# Nanobody variants against a DUF2853 family protein

The nanobody covers a surface of its target, a DUF2853 family protein, where helices and neighbouring loops mix hydrophobic side chains with charged ones. All structures and outcomes here are computed rather than measured, with each effect drawn from a comparison of predicted interfaces.

Target sequence: MADTDWSEDVKKYVPDADDNAIAGIVRHCGIALQSRDASLVSFTDKSELERVREKFLKKKLGLSMSDAELDGAIATIGDKLKDVRNKNRVTVYYLLADHFGKLSDFA

Starting nanobody: QVQLVESGGGLVQAGGSLRLSCAASGFTSSYGFMAWFRRAPGKEREFVAYISTSGVFTEYTDSVKGRFTISRDHAKNTVSLQMNSLRPEDTAVYYCAKGGNRYPSEYTYWGQGTRVTVSA

The two are predicted to dock like this:
Amino acid sequence: MADTDWSEDVKKYVPDADDNAIAGIVRHCGIALQSRDASLVSFTDKSELERVREKFLKKKLGLSMSDAELDGAIATIGDKLKDVRNKNRVTVYYLLADHFGKLSDFA
Amino acid sequence: QVQLVESGGGLVQAGGSLRLSCAASGFTSSYGFMAWFRRAPGKEREFVAYISTSGVFTEYTDSVKGRFTISRDHAKNTVSLQMNSLRPEDTAVYYCAKGGNRYPSEYTYWGQGTRVTVSA
């Protein structure tokens, strides 16, 4: 059910986040947000991080740098969220898009 | 007409502090990385610091780490550089820049610069 306010969690890190960009990321995530497990990103699950790298960073954001660089960025977001138990996919994707200067793609 | 205007430069003794500010006007979007570069007399322009659109990601050149802090204020459409523990080698014209991402080649908008002189 789409009553969850994904923007609330994003705004804990980016208080002035653009709601249009958040909405674009919500649309990208699609039905994954209807499941609690799929709405979170596990930074200890290698296959999930590979999916983030291959489908979000490479395919959606159009990034062409090396796997090592992309994995490093994922790790950077993980470090920023290391004290947070539940790492929302919308928030992780927002921060990754910000990291690579791709937020305007979602607005 | 898009414009970046720096302010806050001046003369300061070594060990002192200055706060530079850069006002961005005329941009239709608040998206973009903002950065400070500097050019010392007789040298090439060099990267000082950047800040991502959200403000979450920052990076500094090694020589200023721990002394300079970059910040931005979306409501005022400004980026600032707090410069502490200034040294004579920080003397330069400081330029504000705006671009698409963190890579130096992606900064396409530049201010006219503000002069900082740090006396021994």
């Amino acid at each position: 059910m789409a009553d969850t306010d994904w923007s609330e969690d994003v705004k804990k890190y980016v208080p002035d986040a653009d709601d249009n960009a958040i909405a674009g990321i919500v649309r990208h995530c699609g039905i994954a947000l209807q499941s609690r497990d799929a709405s979170l990103v596990s930074f200890t699950d290698k296959s999930e991080l590979e999916r983030v790298r291959e489908k979000f960073l490479k395919k959606k954001l159009g990034l062409s740098m090396s796997d090592a660089e992309l994995d490093g960025a994922i790790a950077t977001i993980g470090d920023k969220l290391k004290d947070v138990r539940n790492k929302n996919r919308v928030t992780v994707y927002y921060l990754l898009a910000d990291h690579f200067g791709k937020l305007s793609d979602f607005a | 007409q898009v414009q970046l205007v720096e302010s806050g430069g001046g003369l300061v003794q070594a060990g002192g502090s200055l706060r530079l500010s850069c006002a961005a006007s005329g941009f239709t979007s608040s998206y973009g990385f903002m950065a400070w570069f500097r050019r010392a007399p007789g040298k090439e322009r060099e990267f000082v610091a950047y800040i991502s659109t959200s403000g979450v990601f920052t990076e500094y050149t090694d020589s200023v780490k721990g002394r300079f802090t970059i910040s931005r204020d979306h409501a005022k459409n400004t980026v600032s550089l707090q410069m502490n523990s200034l040294r004579p080698e920080d003397t330069a014209v400081y330029y504000c820049a705006k671009g698409g991402n963190r890579y130096p080649s992606e900064y396409t908008y530049w201010g006219q610069g503000t002069r900082v002189t740090v006396s021994a």

Numbering is sequential along each chain and follows no antibody scheme. At the outset, the binder's CDR1 lies against target Asp18 and Leu103, CDR2 gathers around target Asp98, and CDR3 reaches target Met65 and His99. Each candidate mutates the parent sequence, meaning the best binder so far, and is compared with it.

1. Val56Thr in CDR2 is predicted to strongly disfavor binding. The valine rests against target Lys80 and Leu95, whereas the variant cannot be placed reliably on the target. Threonine is similar in size but trades a methyl for a hydroxyl, which suggests that this spot needs a nonpolar group.

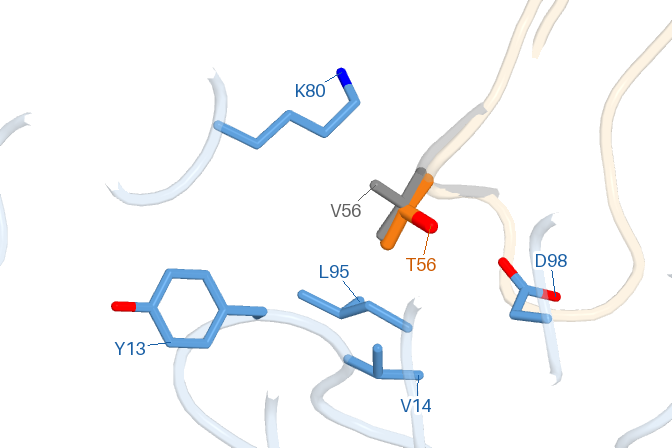
Val56Thr laid onto the parent's pose, with the old side chain gray, the new one orange, and target residues, including Lys80 and Leu95, blue. Here and below, any dashes link polar atoms that lie close in one sampled model; a bond that most other predictions lack is treated as absent in the text.

2. The Tyr103Arg variant should bind less tightly than the parent sequence. This CDR3 tyrosine leans on target Met65, while arginine finds no lasting partner. An aromatic face probably suits the nonpolar methionine better than a flexible, charged chain does.

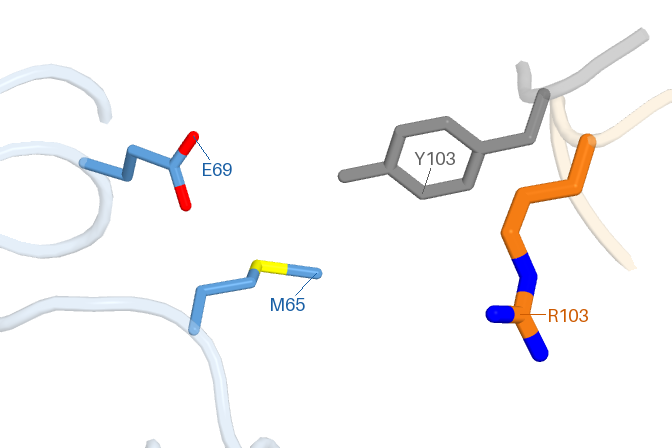
Tyr103Arg beside target Met65 and Glu69.

3. Phe57Asn with Tyr103Leu likely makes a much poorer binder. In the parent sequence, Phe57 of CDR2 nestles among target Thr76, Ile77, Lys80, Leu95, Asp98 and His99, and Tyr103 meets target Met65. The candidate has no dependable bound structure. Losing the well-surrounded phenyl ring is a plausible cause, but the mutations cannot be separated.

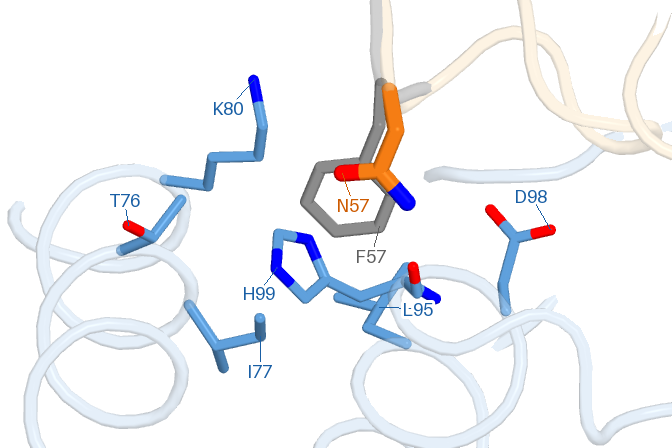
Phe57Asn laid onto the parent's pose, near target Ile77, Lys80, Leu95 and His99.

4. Binding-wise, the Thr53Ser variant is predicted to be severely impaired. This CDR2 position keeps its backbone hydrogen bond to target Asp98 but loses contact with target Leu103. Serine lacks only a methyl group, so that small piece of hydrophobic packing appears to matter greatly.

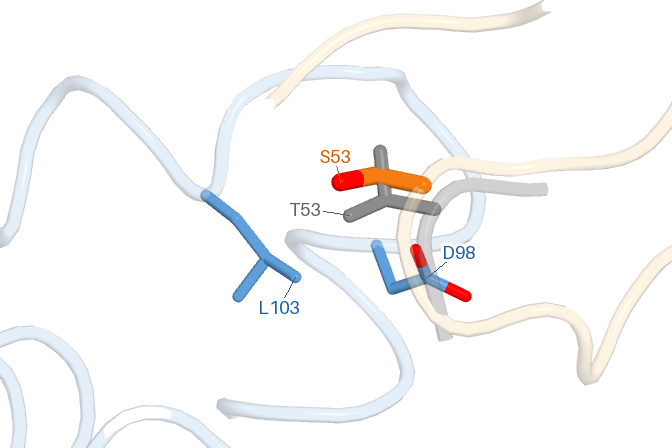
Thr53Ser with target Asp98 and Leu103.

5. Gly100Ser in CDR3 favors modelled binding and is carried forward. Both residues only graze target Gly101, so the contacts do not explain the gain. Serine allows fewer backbone conformations than glycine and may steady the loop.

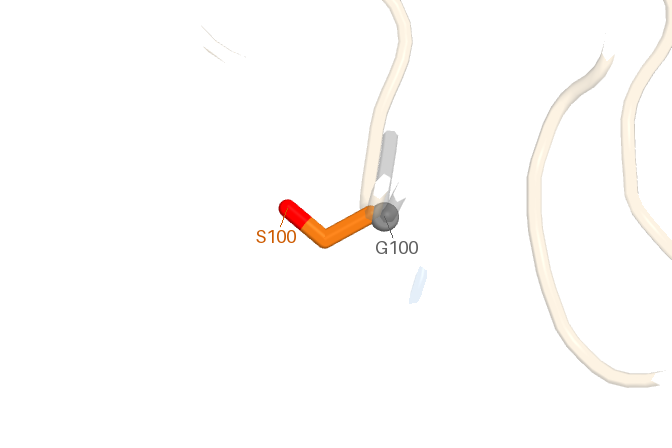
Gly100Ser, with no target residue close enough to draw.

6. The Val56Leu variant should hold the target less tightly than the parent sequence. Leucine gives up valine's packing against target Lys80 and Leu95, instead touching target Tyr13 and making a backbone hydrogen bond to Lys80. Being nonpolar seems insufficient here, as the longer side chain may fit the original niche poorly.

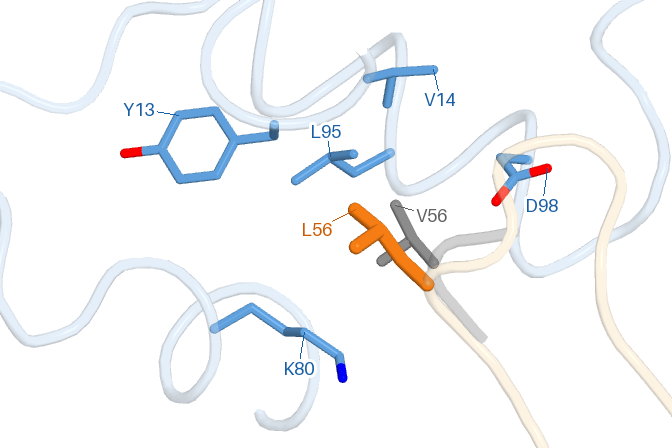
Val56Leu among target Tyr13, Lys80 and Leu95.

7. Tyr31Glu in CDR1 likely gives a far poorer binder. Tyrosine hydrogen-bonds to target Asp18 and lies against that residue, Leu103, Ser104 and Ala107. With glutamate, no convincing complex emerges. The mutation removes the ring and would bring a negative charge near Asp18, and both may contribute.

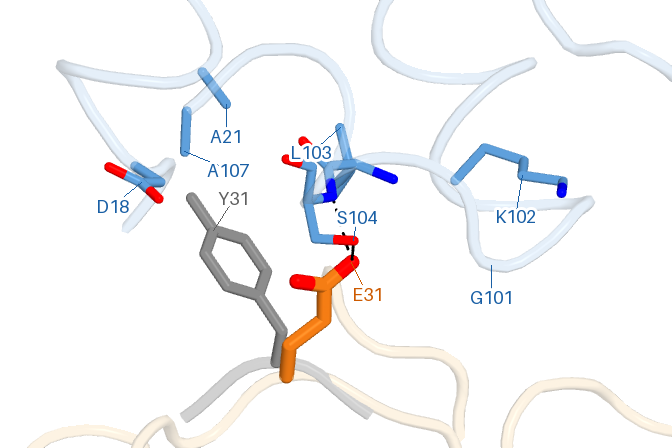
Tyr31Glu near target Asp18, Leu103, Ser104 and Ala107.

8. Computed binding is greatly impaired for Val56Ile with Asn101Met. Isoleucine retains the contacts with target Lys80 and Leu95 and adds Val14. In CDR3, asparagine skims target Phe100 and Gly101, while methionine skims Leu63, Phe100 and Lys102. These contacts offer no clear explanation, and neither mutation can be blamed alone.

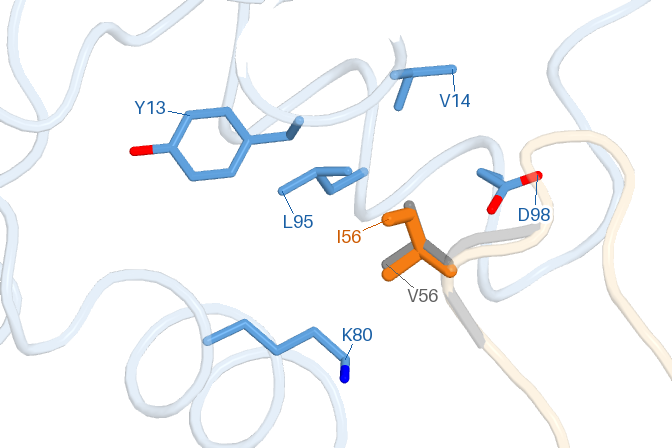
Val56Ile with target Val14, Lys80 and Leu95.

9. Tyr31Trp together with Ser52Phe is expected to weigh heavily against binding. In the parent sequence, Tyr31 hydrogen-bonds to target Asp18 and Ser52, in CDR2, to target Asp98. The candidate's placement is uncertain. Phenylalanine cannot make serine's bond and may crowd the site, although both mutations add bulk.

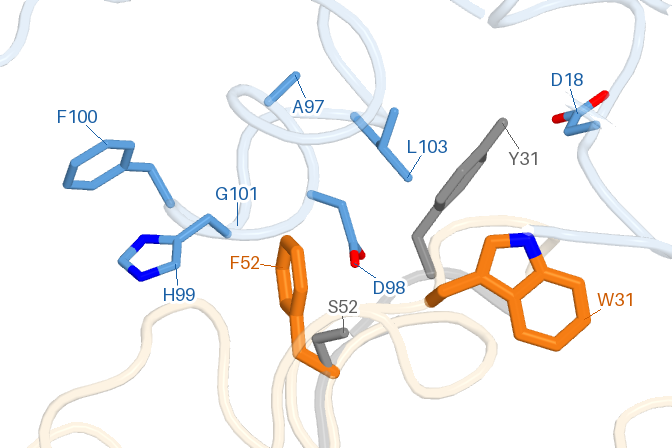
Tyr31Trp and Ser52Phe laid onto the parent's pose, near target Asp18, Asp98 and Leu103.

10. The variant carrying Phe33His and Ser54Met should bind far less tightly than the parent sequence. Phe33 of CDR1 covers target Gly101, while Ser54 of CDR2 touches target Val14 and hydrogen-bonds to Asp98 through both backbone and side chain. No reliable arrangement is found after mutation. The lost hydroxyl, the more polar ring, or both could be responsible.

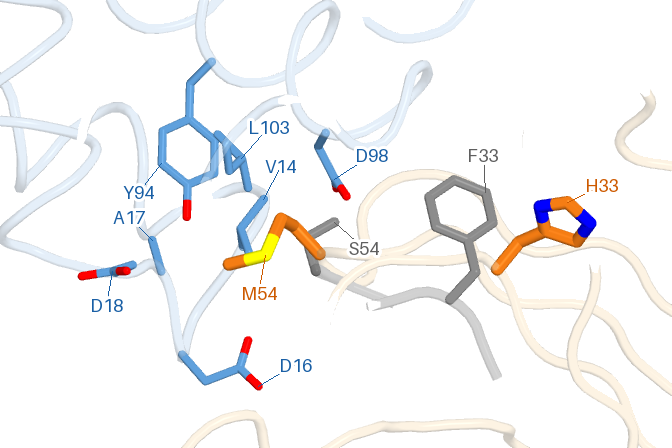
Ser54Met and Phe33His, with target Val14, Asp98 and Leu103.

11. Thr53Asn plus Phe57Gln likely yields a much weaker binder. The threonine contacts target Leu103, and the phenylalanine sits among target Ile77, Lys80, Leu95, Asp98 and His99. With polar amides at both positions, the binder has no well-defined place on the target, plausibly because CDR2 loses hydrophobic packing.

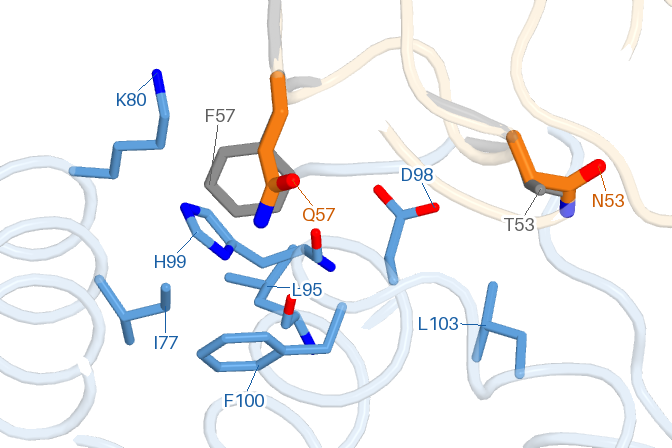
Phe57Gln and Thr53Asn laid onto the parent's pose, near target Ile77, Leu95 and Leu103.

12. Predicted binding of the Tyr31Leu variant is sharply impaired. Tyrosine spans the target patch from Asp18 to Ala107, but leucine gives no trustworthy complex. Since leucine is hydrophobic and uncharged, the patch seems to call for a flat ring in particular.

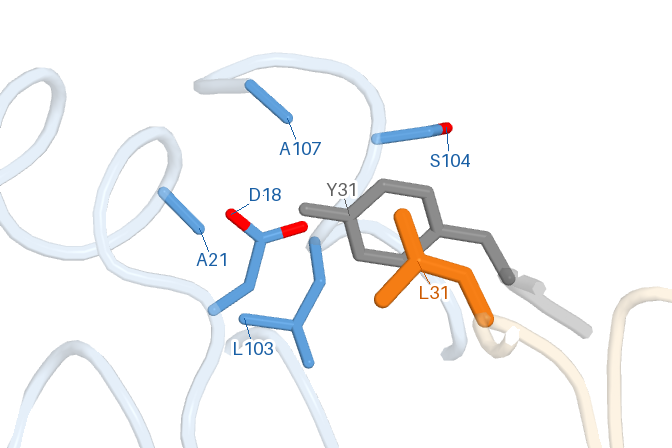
Tyr31Leu beside target Asp18, Leu103 and Ala107.

13. Tyr31Trp alone is predicted to disfavor binding. Tryptophan preserves the packing against target Asp18, Leu103, Ser104 and Ala107 and adds Ala21, but loses the hydrogen bond to Asp18. The larger ring may fit awkwardly. The penalty is milder than in candidate 9, implying that Ser52Phe adds harm there.

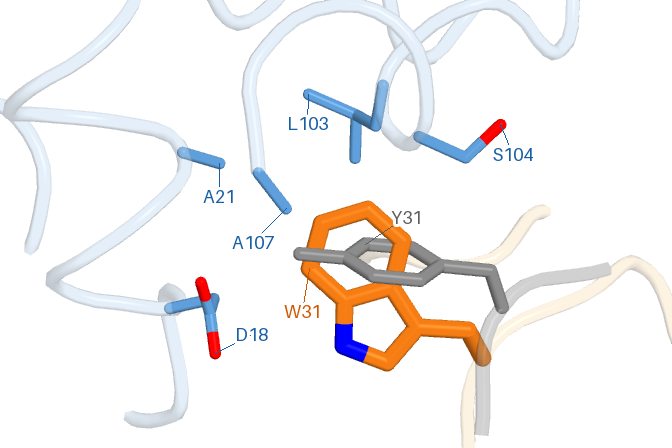
Tyr31Trp with target Asp18, Ala21 and Leu103.

14. The Ser100Tyr variant should bind much less tightly than the parent sequence. Serine makes only glancing contact with target Gly101, yet tyrosine leaves the binding geometry unresolved. As glycine and serine are both accommodated, this CDR3 position probably has room only for a small residue.

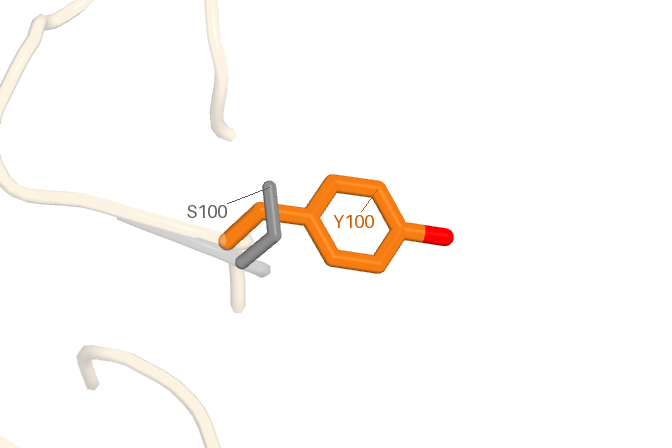
Ser100Tyr, with no target residue near enough to show.

15. Tyr31Phe likely makes a better binder, and it joins Gly100Ser in the parent sequence. Phenylalanine still lies against target Asp18, Leu103, Ser104 and Ala107, without the hydrogen bond to Asp18. That bond is apparently dispensable, perhaps because it does not repay the cost of stripping water from the hydroxyl. Taken with glutamate, leucine and tryptophan, this points to a preference for a single aromatic ring.

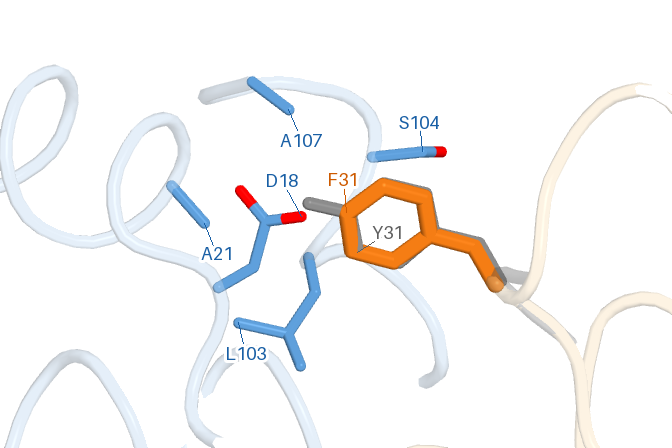
Tyr31Phe against target Asp18, Leu103, Ser104 and Ala107.

16. Binding-wise, the Phe57His variant is modelled as heavily impaired. Phenylalanine occupies the site lined by target Ile77, Lys80, Leu95, Asp98 and His99, whereas the variant cannot be positioned with confidence. Histidine is aromatic but smaller and more polar, so hydrophobic bulk is probably what this site requires.

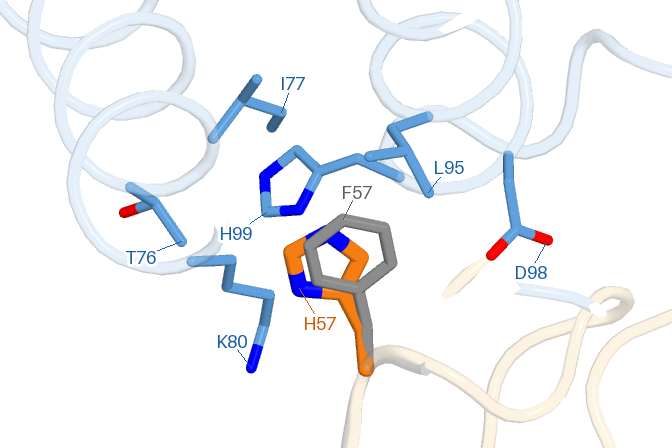
Phe57His laid onto the parent's pose, among target Ile77, Lys80, Leu95 and His99.

17. Phe33His on its own strongly disfavors computed binding. Phenylalanine rests on target Gly101, while histidine contacts target Asp98 and His99 and hydrogen-bonds to the Asp98 backbone. The binder shifts, gaining hydrogen bonds from its Ser30 backbone to target Asp16 and from its Tyr50 to target His99. Binder Phe31, however, comes away from target Asp18, Leu103 and Ser104. The new polar contacts seem a poor exchange for that packing.

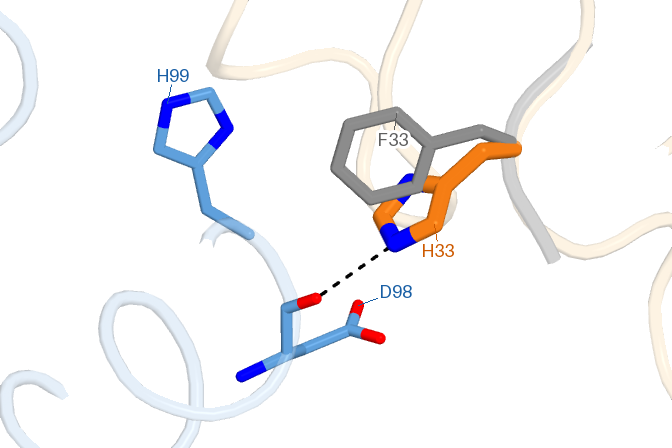
Phe33His with target Asp98 and His99, the parent binder laid onto the new pose.

18. The variant with Ser30Arg and Glu106Ser should bind more tightly than the parent sequence, and both mutations are kept. Ser30 of CDR1 has no persistent partner, but arginine forms a salt bridge with target Asp16, hydrogen-bonds to its backbone and lies against target Asp18. Position 106 in CDR3 makes no stable contact either way. Charge pairing with this acidic loop is a plausible explanation, though neither mutation is tested alone.

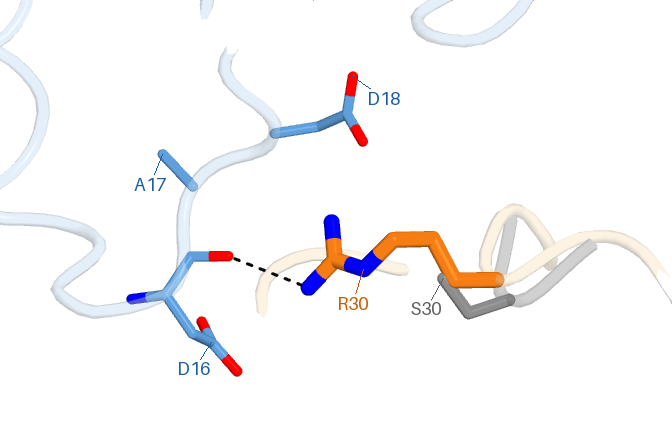
Ser30Arg beside target Asp16, Ala17 and Asp18.

19. Pro104Arg likely leaves the binder on par with the parent sequence, and it is not carried forward. Neither residue engages the target consistently from this CDR3 position, which may be why so different a side chain has little effect.

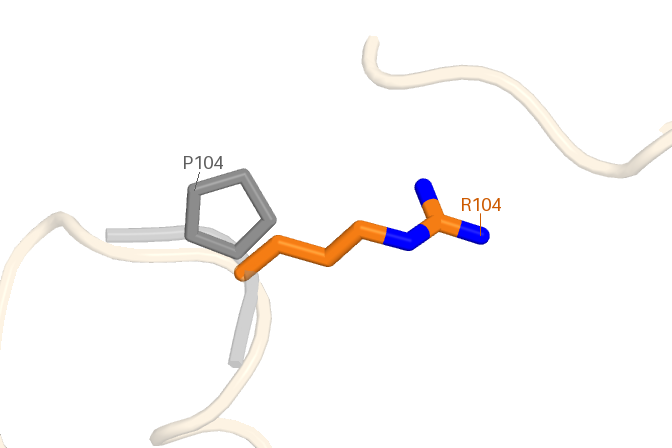
Pro104Arg, with no target residue within drawing range.

The best design overall carries Ser30Arg, Tyr31Phe, Gly100Ser and Glu106Ser. It is predicted to bind far better than the starting nanobody, and its interface is modelled with confidence.

Final nanobody: QVQLVESGGGLVQAGGSLRLSCAASGFTSRFGFMAWFRRAPGKEREFVAYISTSGVFTEYTDSVKGRFTISRDHAKNTVSLQMNSLRPEDTAVYYCAKGSNRYPSSYTYWGQGTRVTVSA

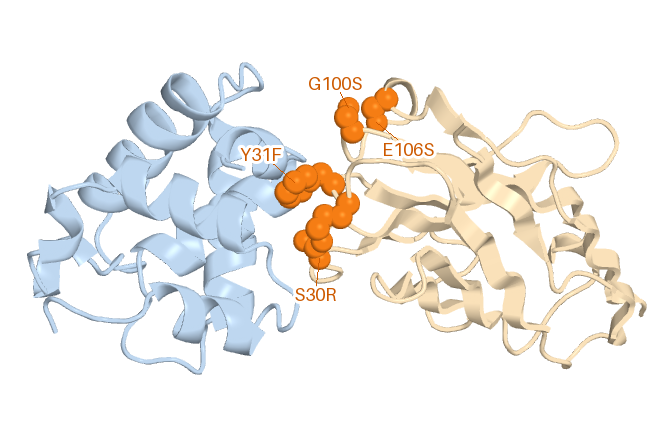
The whole final complex, with the target pale blue, the binder pale orange and the side chains that differ from the start as orange spheres.

## What this target wants from a binder

The predictions favor a CDR2 that surrounds target Asp98 with hydrogen bonds from Ser52, Thr53 and Ser54, with the threonine also reaching target Leu103. Next to these, compact nonpolar Val56 and hydrophobic Phe57 cover target Lys80 and Leu95. In CDR1, they favor phenylalanine at both 31 and 33, along with Arg30 facing target Asp16, a choice assessed only together with Ser106. In CDR3, they favor a small serine at 100 and tyrosine at 103, against target Met65. In the final model, binder Tyr103 and Arg102 also engage target Glu69, and Arg102 hydrogen-bonds to target His99.

The predictions argue against polar replacements at binder positions 33, 56 and 57, leucine at 56, nonaromatic or oversized residues at 31, loss of the methyl at 53, and bulk at 100 and probably 52. Extra hydrogen bonds are not expected to help when they come at the cost of well-fitted hydrophobic packing.